A histidine stood out from one helix of the target, a cell wall-binding protein from Alphaproteobacteria, between a patch of leucines and alanines and a group of charged side chains. The starting binder, a nanobody, was modelled across this surface. All structures and binding effects described here were predicted by computation, and none was measured in an experiment.

Target sequence: MTLRDDYEAAVRGLAEHVAALRRAGLPPEAIARAVHAERRRLAIHYKDLTPEPYRSRIAARTIRVYGNPEGPSIAFLRAQGKTWEAIIAGATRPGPPVGLVPEEG

Starting nanobody: QLQLVESGGGLVQAGGSLRLSCTASGSSVPMGWFRQGPGKEREFVAYISSNGGSTYYADSVKGRFTISRDNAKNTLYLQMNSLKSEDTAVYYCAAWLRSYEKTTTVWGKGTRVTVSS

Predicted complex (target, then binder):
Amino acid sequence: MTLRDDYEAAVRGLAEHVAALRRAGLPPEAIARAVHAERRRLAIHYKDLTPEPYRSRIAARTIRVYGNPEGPSIAFLRAQGKTWEAIIAGATRPGPPVGLVPEEG
Amino acid sequence: QLQLVESGGGLVQAGGSLRLSCTASGSSVPMGWFRQGPGKEREFVAYISSNGGSTYYADSVKGRFTISRDNAKNTLYLQMNSLKSEDTAVYYCAAWLRSYEKTTTVWGKGTRVTVSS
């Protein structure tokens, strides 16, 4: 019950992290790389806490969609034409646990 | 309370090298280097993730500067090679403390680097 709530709260915290990095003056690419790495780390952490059979289902879907169990890489997102700001927005957007990533345009 | 103390600044000839250090007390957090040259706004230099696995550099220093960290010693480094007069600045260490839904930026007091031609 609370795992999803904890994950979503941690993801909301990433928006504040982005704001702090912007105030410090990091350029968009640096911010995108930092927050994307943090979102992936959170997703892995909460997937590892997810009970079976859901953990295995999430991993299988993630591999099918992205070719790895950790979710989309920066390289993958850039190859799709995502701007650094779009990557930041995606990494900080609240959503379901990793592996059930909503389809976005 | 996290405190950041920079050291290693000084006067160096163009083409020379210098290594800056920043000692932090506390847990491993993301860190970076910034600089402010005469008459300029503070600018980003380099970033390193908490575990050291990700780094990013400003274009003006890429290939010449290397950011690194030793988490056992709670120390951040900036190795500066092939120094140019435009690298003259006060260099600041920065760290980002995350707690739940808040991030606090902590700044060091700075260390001066002067590159003579």

Residues were numbered sequentially along each chain, not by an antibody scheme. Each candidate was made from the best design so far, the incumbent, and compared with it.

The first candidate changed binder threonine 103 to serine. The threonine had hydrogen-bonded to target His17 and rested against both His17 and Ala20. The replacement was predicted to be beneficial, and this design became the incumbent. Serine kept the bond and let go of Ala20, while binder Tyr47 gained a hydrogen bond to His17 and contact with target Leu21. Losing a methyl group may have let the nanobody settle more closely around the histidine.

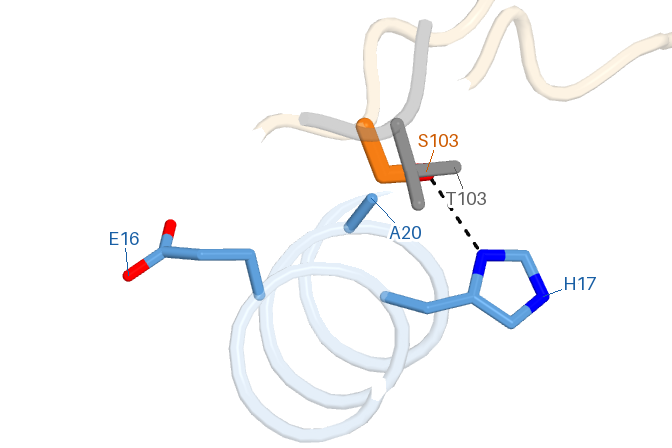
Threonine 103 to serine beside target Glu16, His17 and Ala20, with the old side chain gray, the new one orange and target residues blue. Each close-up shows one of several predicted models, with close polar atoms joined by dashes; only those that persist from model to model count as bonds in the text.

Two replacements came together next, asparagine 51 to threonine and serine 103 to aspartate. Asn51 had no steady target partner, whereas Ser103 bonded to His17. The pair was predicted to be severely damaging, and no reliable binding arrangement emerged. A negative charge near target Glu16 could have been responsible, but the two effects were not separated.

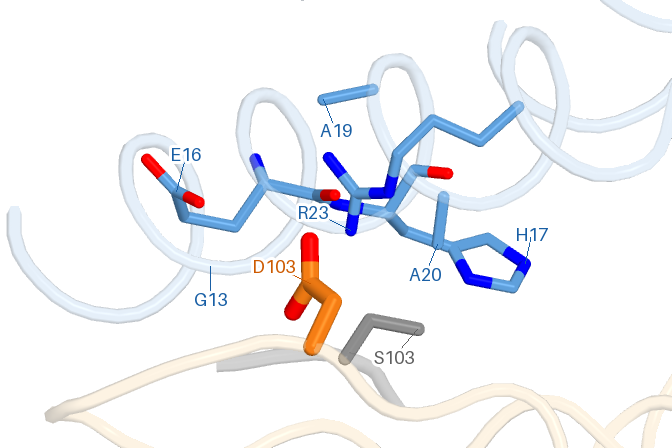
Serine 103 to aspartate, laid onto the earlier design's pose near target Glu16, His17 and Ala20.

Changing arginine 98 to serine shortened a binder side chain that lay against target His17 and formed a salt bridge with Glu38. This candidate was expected to be a much weaker binder. It could not be placed on the target with confidence, perhaps because serine lacked the reach and charge of arginine.

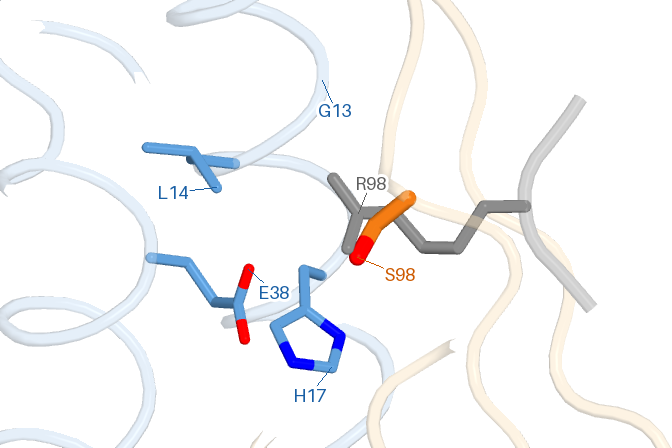
Arginine 98 to serine, with target Gly13, Leu14, His17 and Glu38.

Another candidate combined tryptophan 96 to tyrosine with threonine 105 to alanine. Trp96 had covered target His17, Ala20, Leu21, Ala24 and Leu26, while Thr105 only grazed the two alanines. The combination was predicted to be strongly deleterious and left the binding orientation uncertain. The smaller, more polar ring probably covered the hydrophobic patch less well, although the second replacement may have contributed.

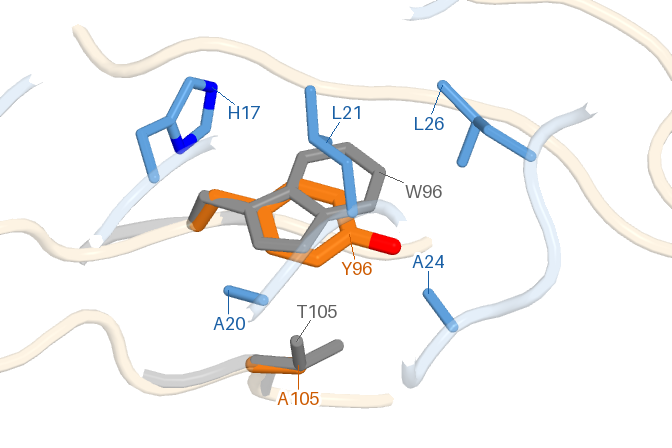
Tryptophan 96 to tyrosine and threonine 105 to alanine, laid onto the earlier design's pose by target His17, Ala20, Leu21, Ala24 and Leu26.

The replacement of tyrosine 56 with isoleucine altered a residue that leaned on target Ala30 and Arg33. It was predicted to be advantageous and joined Ser103 in the incumbent. Isoleucine kept both neighbours and added Ala34. A compact, branched hydrocarbon seemed to fit this alanine-rich stretch of helix better than a broad ring.

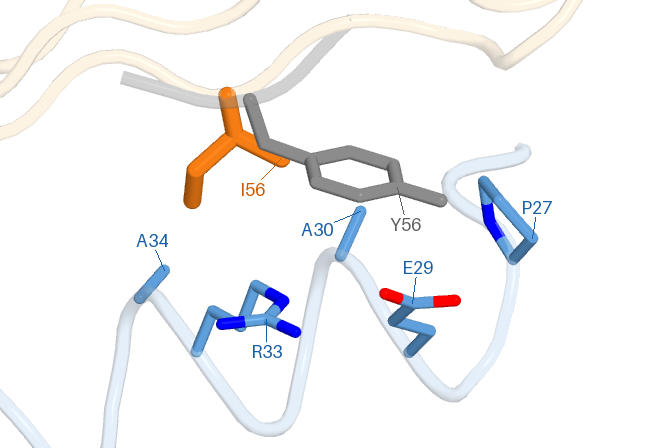
Tyrosine 56 to isoleucine, facing target Ala30, Arg33 and Ala34.

Serine 103 to isoleucine exchanged the hydroxyl that bonded to target His17 for a nonpolar side chain. The result was expected to be a weaker binder. Isoleucine touched target Glu16, His17 and Ala20 without a hydrogen bond, and binder Tyr47 and Arg98 lost contact with Leu26 and His17, respectively. The extra bulk apparently disturbed the surrounding fit.

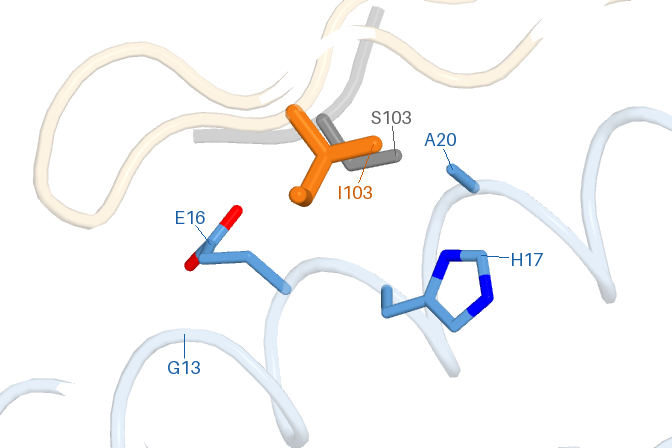
Serine 103 to isoleucine, among target Gly13, Glu16, His17 and Ala20.

Tyrosine 100 to glycine removed a binder side chain from a position that only brushed target Gly13. This was predicted to be deleterious. Glycine made no steady contact, and binder Arg98 slipped off His17, although Trp96 picked up target Ala20. A more flexible loop may have held its other residues in place less well.

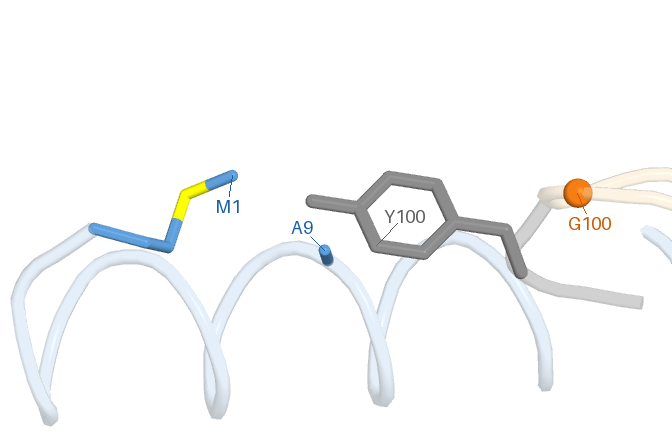
Tyrosine 100 to glycine, with target Met1 and Ala9.

The next replacement was arginine 98 to tyrosine. In this incumbent, the arginine's only steady partner was target His17. A much weaker binder was expected. The ring reached target Gly13, Leu14 and His17, but binder Tyr47 and Trp96 both lost Leu26. Accommodating it may have drawn the nanobody away from the hydrophobic patch, at a cost that the added local contact did not repay.

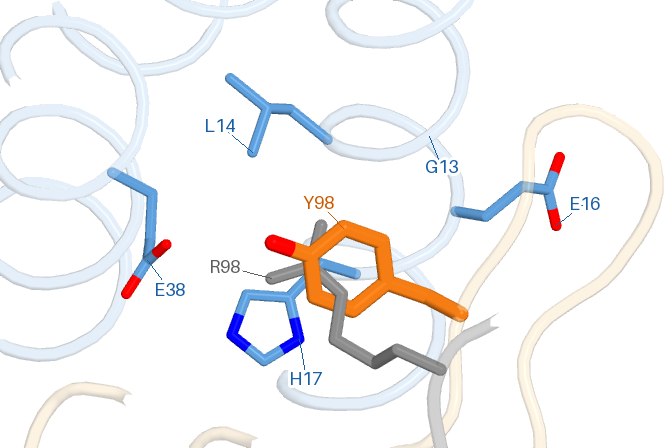
Arginine 98 to tyrosine, near target Gly13, Leu14, His17 and Glu38.

Arginine 98 to asparagine put a short, neutral amide at the same contact with target His17. The change was predicted to be highly damaging. Asparagine hydrogen-bonded to the histidine, but binder Ser103 lost its own bond there, and binder Glu101 lost its salt bridge with target Arg12. The new bond appeared to come at the expense of the rest of the loop.

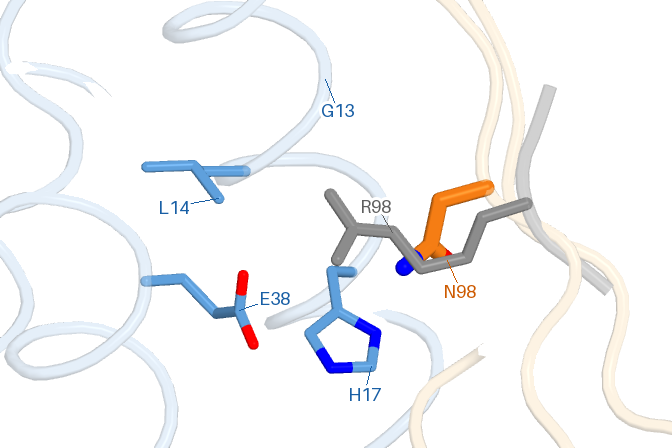
Arginine 98 to asparagine, alongside target Gly13, Leu14, His17 and Glu38.

Isoleucine 56 to tyrosine was then paired with tyrosine 100 to serine. Ile56 had sat against target Ala30, Arg33 and Ala34, and Tyr100 had skimmed Gly13. Together they were predicted to be deleterious. Ser100 touched target Ala9 and made a backbone-to-backbone hydrogen bond with Gly13, while Tyr56 missed Ala34. Undoing the earlier gain at position 56 could have explained the result, leaving the serine's effect unclear.

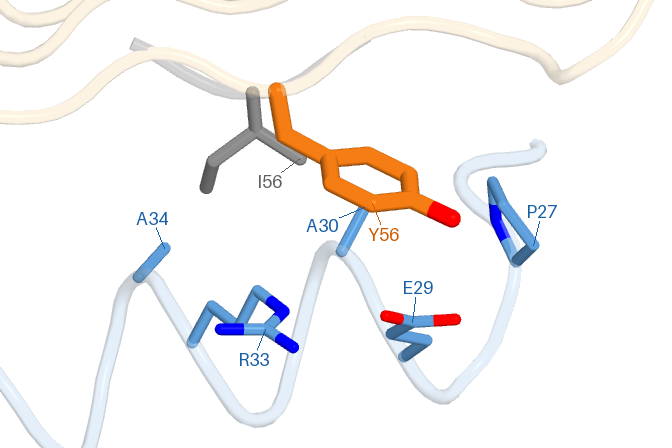
Isoleucine 56 to tyrosine, by target Ala30, Arg33 and Ala34.

Arginine 98 to lysine kept a positive charge on the residue lying against target His17. The candidate was expected to be a weaker binder. Lysine found no steady partner, which suggested that charge alone was insufficient and that arginine's length or flat guanidinium group mattered.

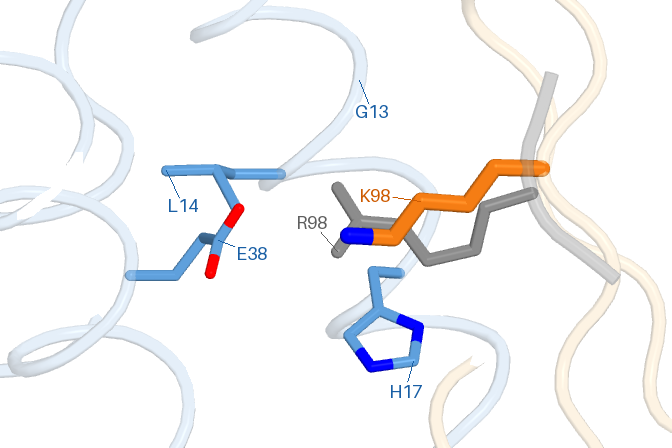
Arginine 98 to lysine, with target Gly13, Leu14, His17 and Glu38.

Valine 29 to glycine and tyrosine 100 to isoleucine were made together. Binder Val29 had no lasting contact with the target, and Tyr100 had only a glancing one with Gly13. This design was expected to be a stronger binder, and both replacements passed into the incumbent. Neither new residue touched the target steadily, so the contacts did not explain the gain. A change in loop shape was possible, but neither replacement could be credited alone.

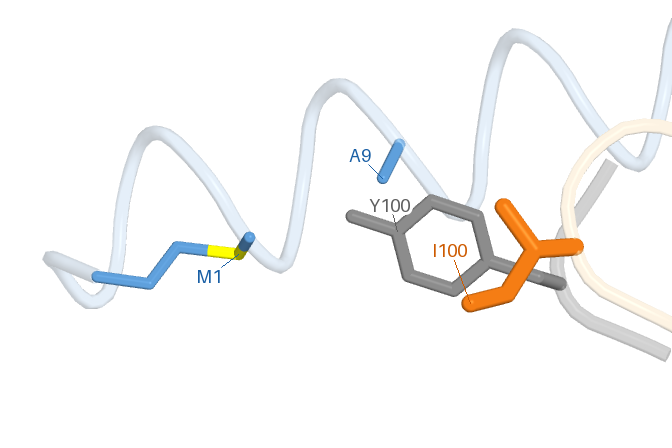
Tyrosine 100 to isoleucine, with target Met1 and Ala9.

Glutamate 101 to tryptophan placed a large aromatic group where the binder had formed a salt bridge with target Arg12. The effect was predicted to be about neutral, and the incumbent kept its glutamate. Tryptophan only grazed target Glu16, and binder Tyr47 lost Leu26. The salt bridge seemed dispensable, as charge pairs exposed to water often are.

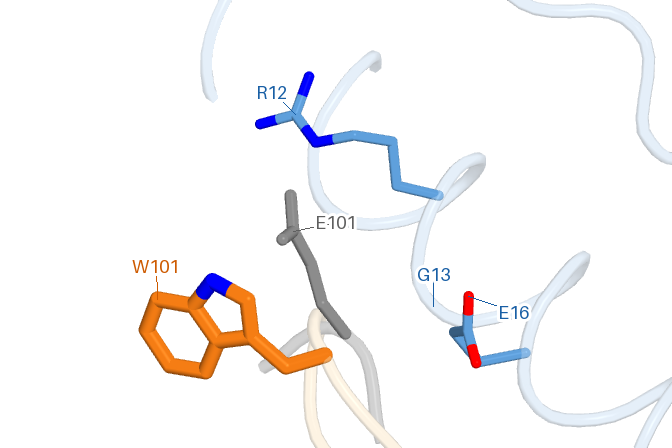
Glutamate 101 to tryptophan, near target Arg12, Gly13 and Glu16.

With arginine 98 to methionine, the side chain resting on target His17 became uncharged but stayed long and flexible. The replacement was predicted to be damaging. Methionine preserved the histidine contact, though binder Tyr47 lost target Leu26. Like lysine, it cost less than serine, asparagine or tyrosine, suggesting that a slender chain supplied part of what arginine offered.

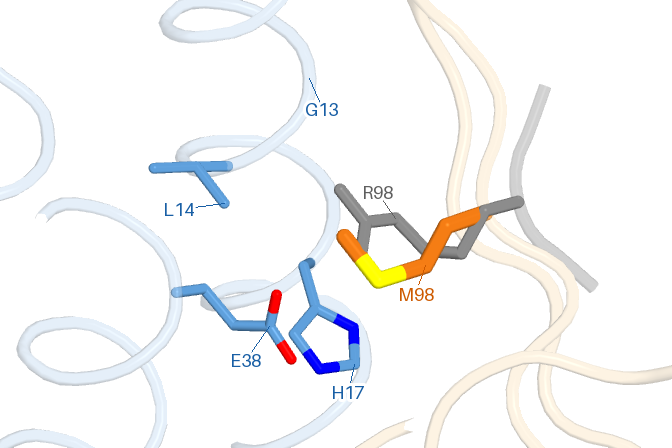
Arginine 98 to methionine, beside target Gly13, Leu14, His17 and Glu38.

Isoleucine 56 to tryptophan enlarged the residue facing target Ala30, Arg33 and Ala34. This candidate was expected to be a far weaker binder. Tryptophan touched target Glu29, Ala30 and Arg33 but no longer Ala34. Its rigid rings were probably too large to sit where isoleucine had.

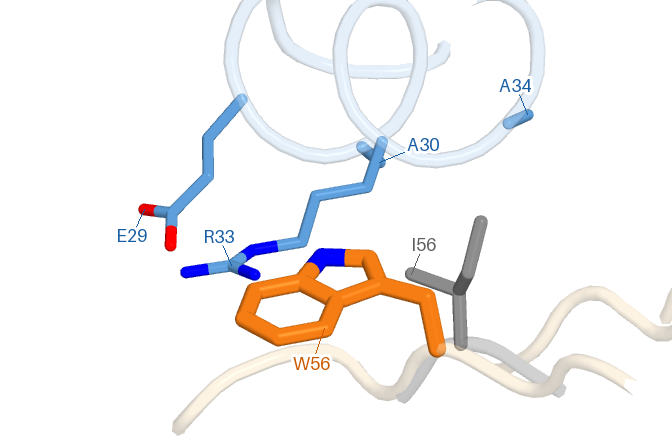
Isoleucine 56 to tryptophan, against target Glu29, Ala30, Arg33 and Ala34.

Serine 103 to threonine restored the starting residue at a position that hydrogen-bonded to target His17. It was predicted to be deleterious. Threonine touched His17 and Ala20 but here made no hydrogen bond. In agreement with the first candidate, even an extra methyl group seemed to crowd this spot.

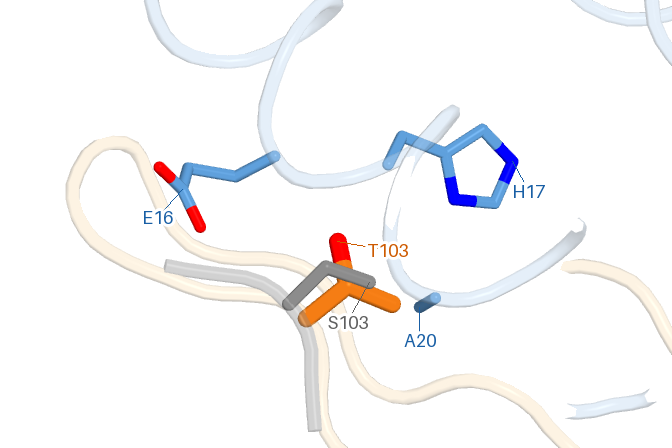
Serine 103 to threonine, beside target Glu16, His17 and Ala20.

Isoleucine 56 to tyrosine, this time alone, revisited the contact with target Ala30, Arg33 and Ala34. A weaker binder was expected. Tyrosine lay against Arg33 and Ala34 and hydrogen-bonded to the Arg33 backbone, but it gave up Ala30. The polar bond apparently did not make up for a close fit over both alanines.

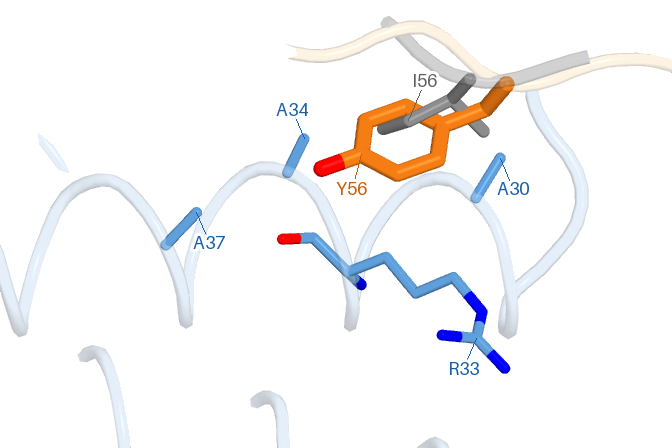
Isoleucine 56 to tyrosine, with target Ala30, Arg33, Ala34 and Ala37.

Tyrosine 47 to phenylalanine removed the hydroxyl from a binder residue that hydrogen-bonded to target His17 and nestled against Leu21, Leu26 and Ala34. The replacement was predicted to be severely damaging, and no dependable complex was obtained. Because the ring was retained, loss of the bond to His17 was the likeliest cause.

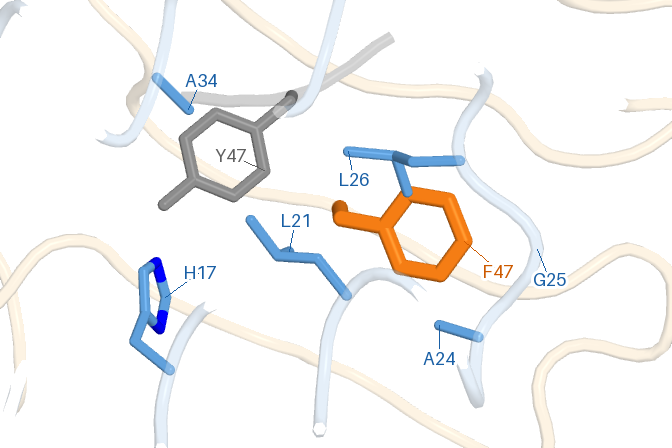
Tyrosine 47 to phenylalanine, among target His17, Leu21, Leu26 and Ala34.

The best design overall carried valine 29 to glycine, tyrosine 56 to isoleucine, tyrosine 100 to isoleucine and threonine 103 to serine. It was expected to be a much stronger binder than the starting nanobody, and its interface was predicted with confidence.

Final nanobody: QLQLVESGGGLVQAGGSLRLSCTASGSSGPMGWFRQGPGKEREFVAYISSNGGSTIYADSVKGRFTISRDNAKNTLYLQMNSLKSEDTAVYYCAAWLRSIEKSTTVWGKGTRVTVSS

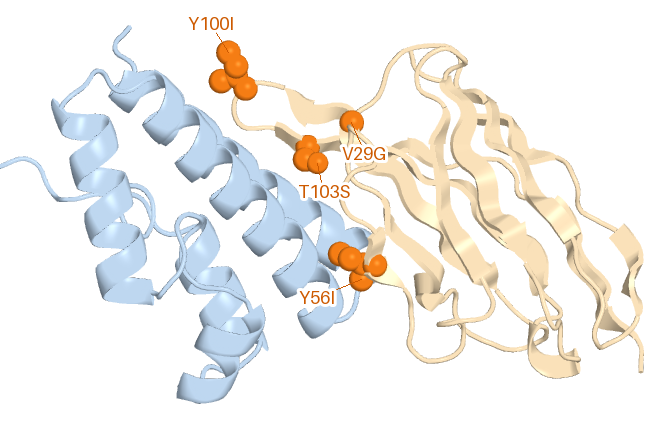
The whole final complex, with the target pale blue, the binder pale orange and the side chains that differ from the start shown as orange spheres.

Taken together, the predictions favored a binder that surrounded target His17, with hydrogen bonds from a tyrosine at position 47 and a small serine at 103, and with an arginine at 98 lying against it. They also favored aromatic cover for the neighbouring hydrophobic patch. Binder Tyr47 and Trp96 lay over target Leu21 and Leu26, while Phe34, Phe44 and Trp107 extended that cover around Ala24 and Pro27. Those last three binder residues were never varied, and Trp96 was changed only as part of a pair. At position 56, compact, nonpolar isoleucine best suited target Ala30 and Ala34. Binder Gly29 and Ile100 were favored jointly without steady target contact, and position 101 tolerated the loss of its salt bridge.

The predictions argued against aromatic rings at 56, extra bulk at 103, glycine at 100, removal of the hydroxyl at 47 and every substitute tried at 98, especially the short or aromatic ones. An added contact or hydrogen bond was of little predicted value when it disturbed the fit around the histidine or the hydrophobic surface beside it.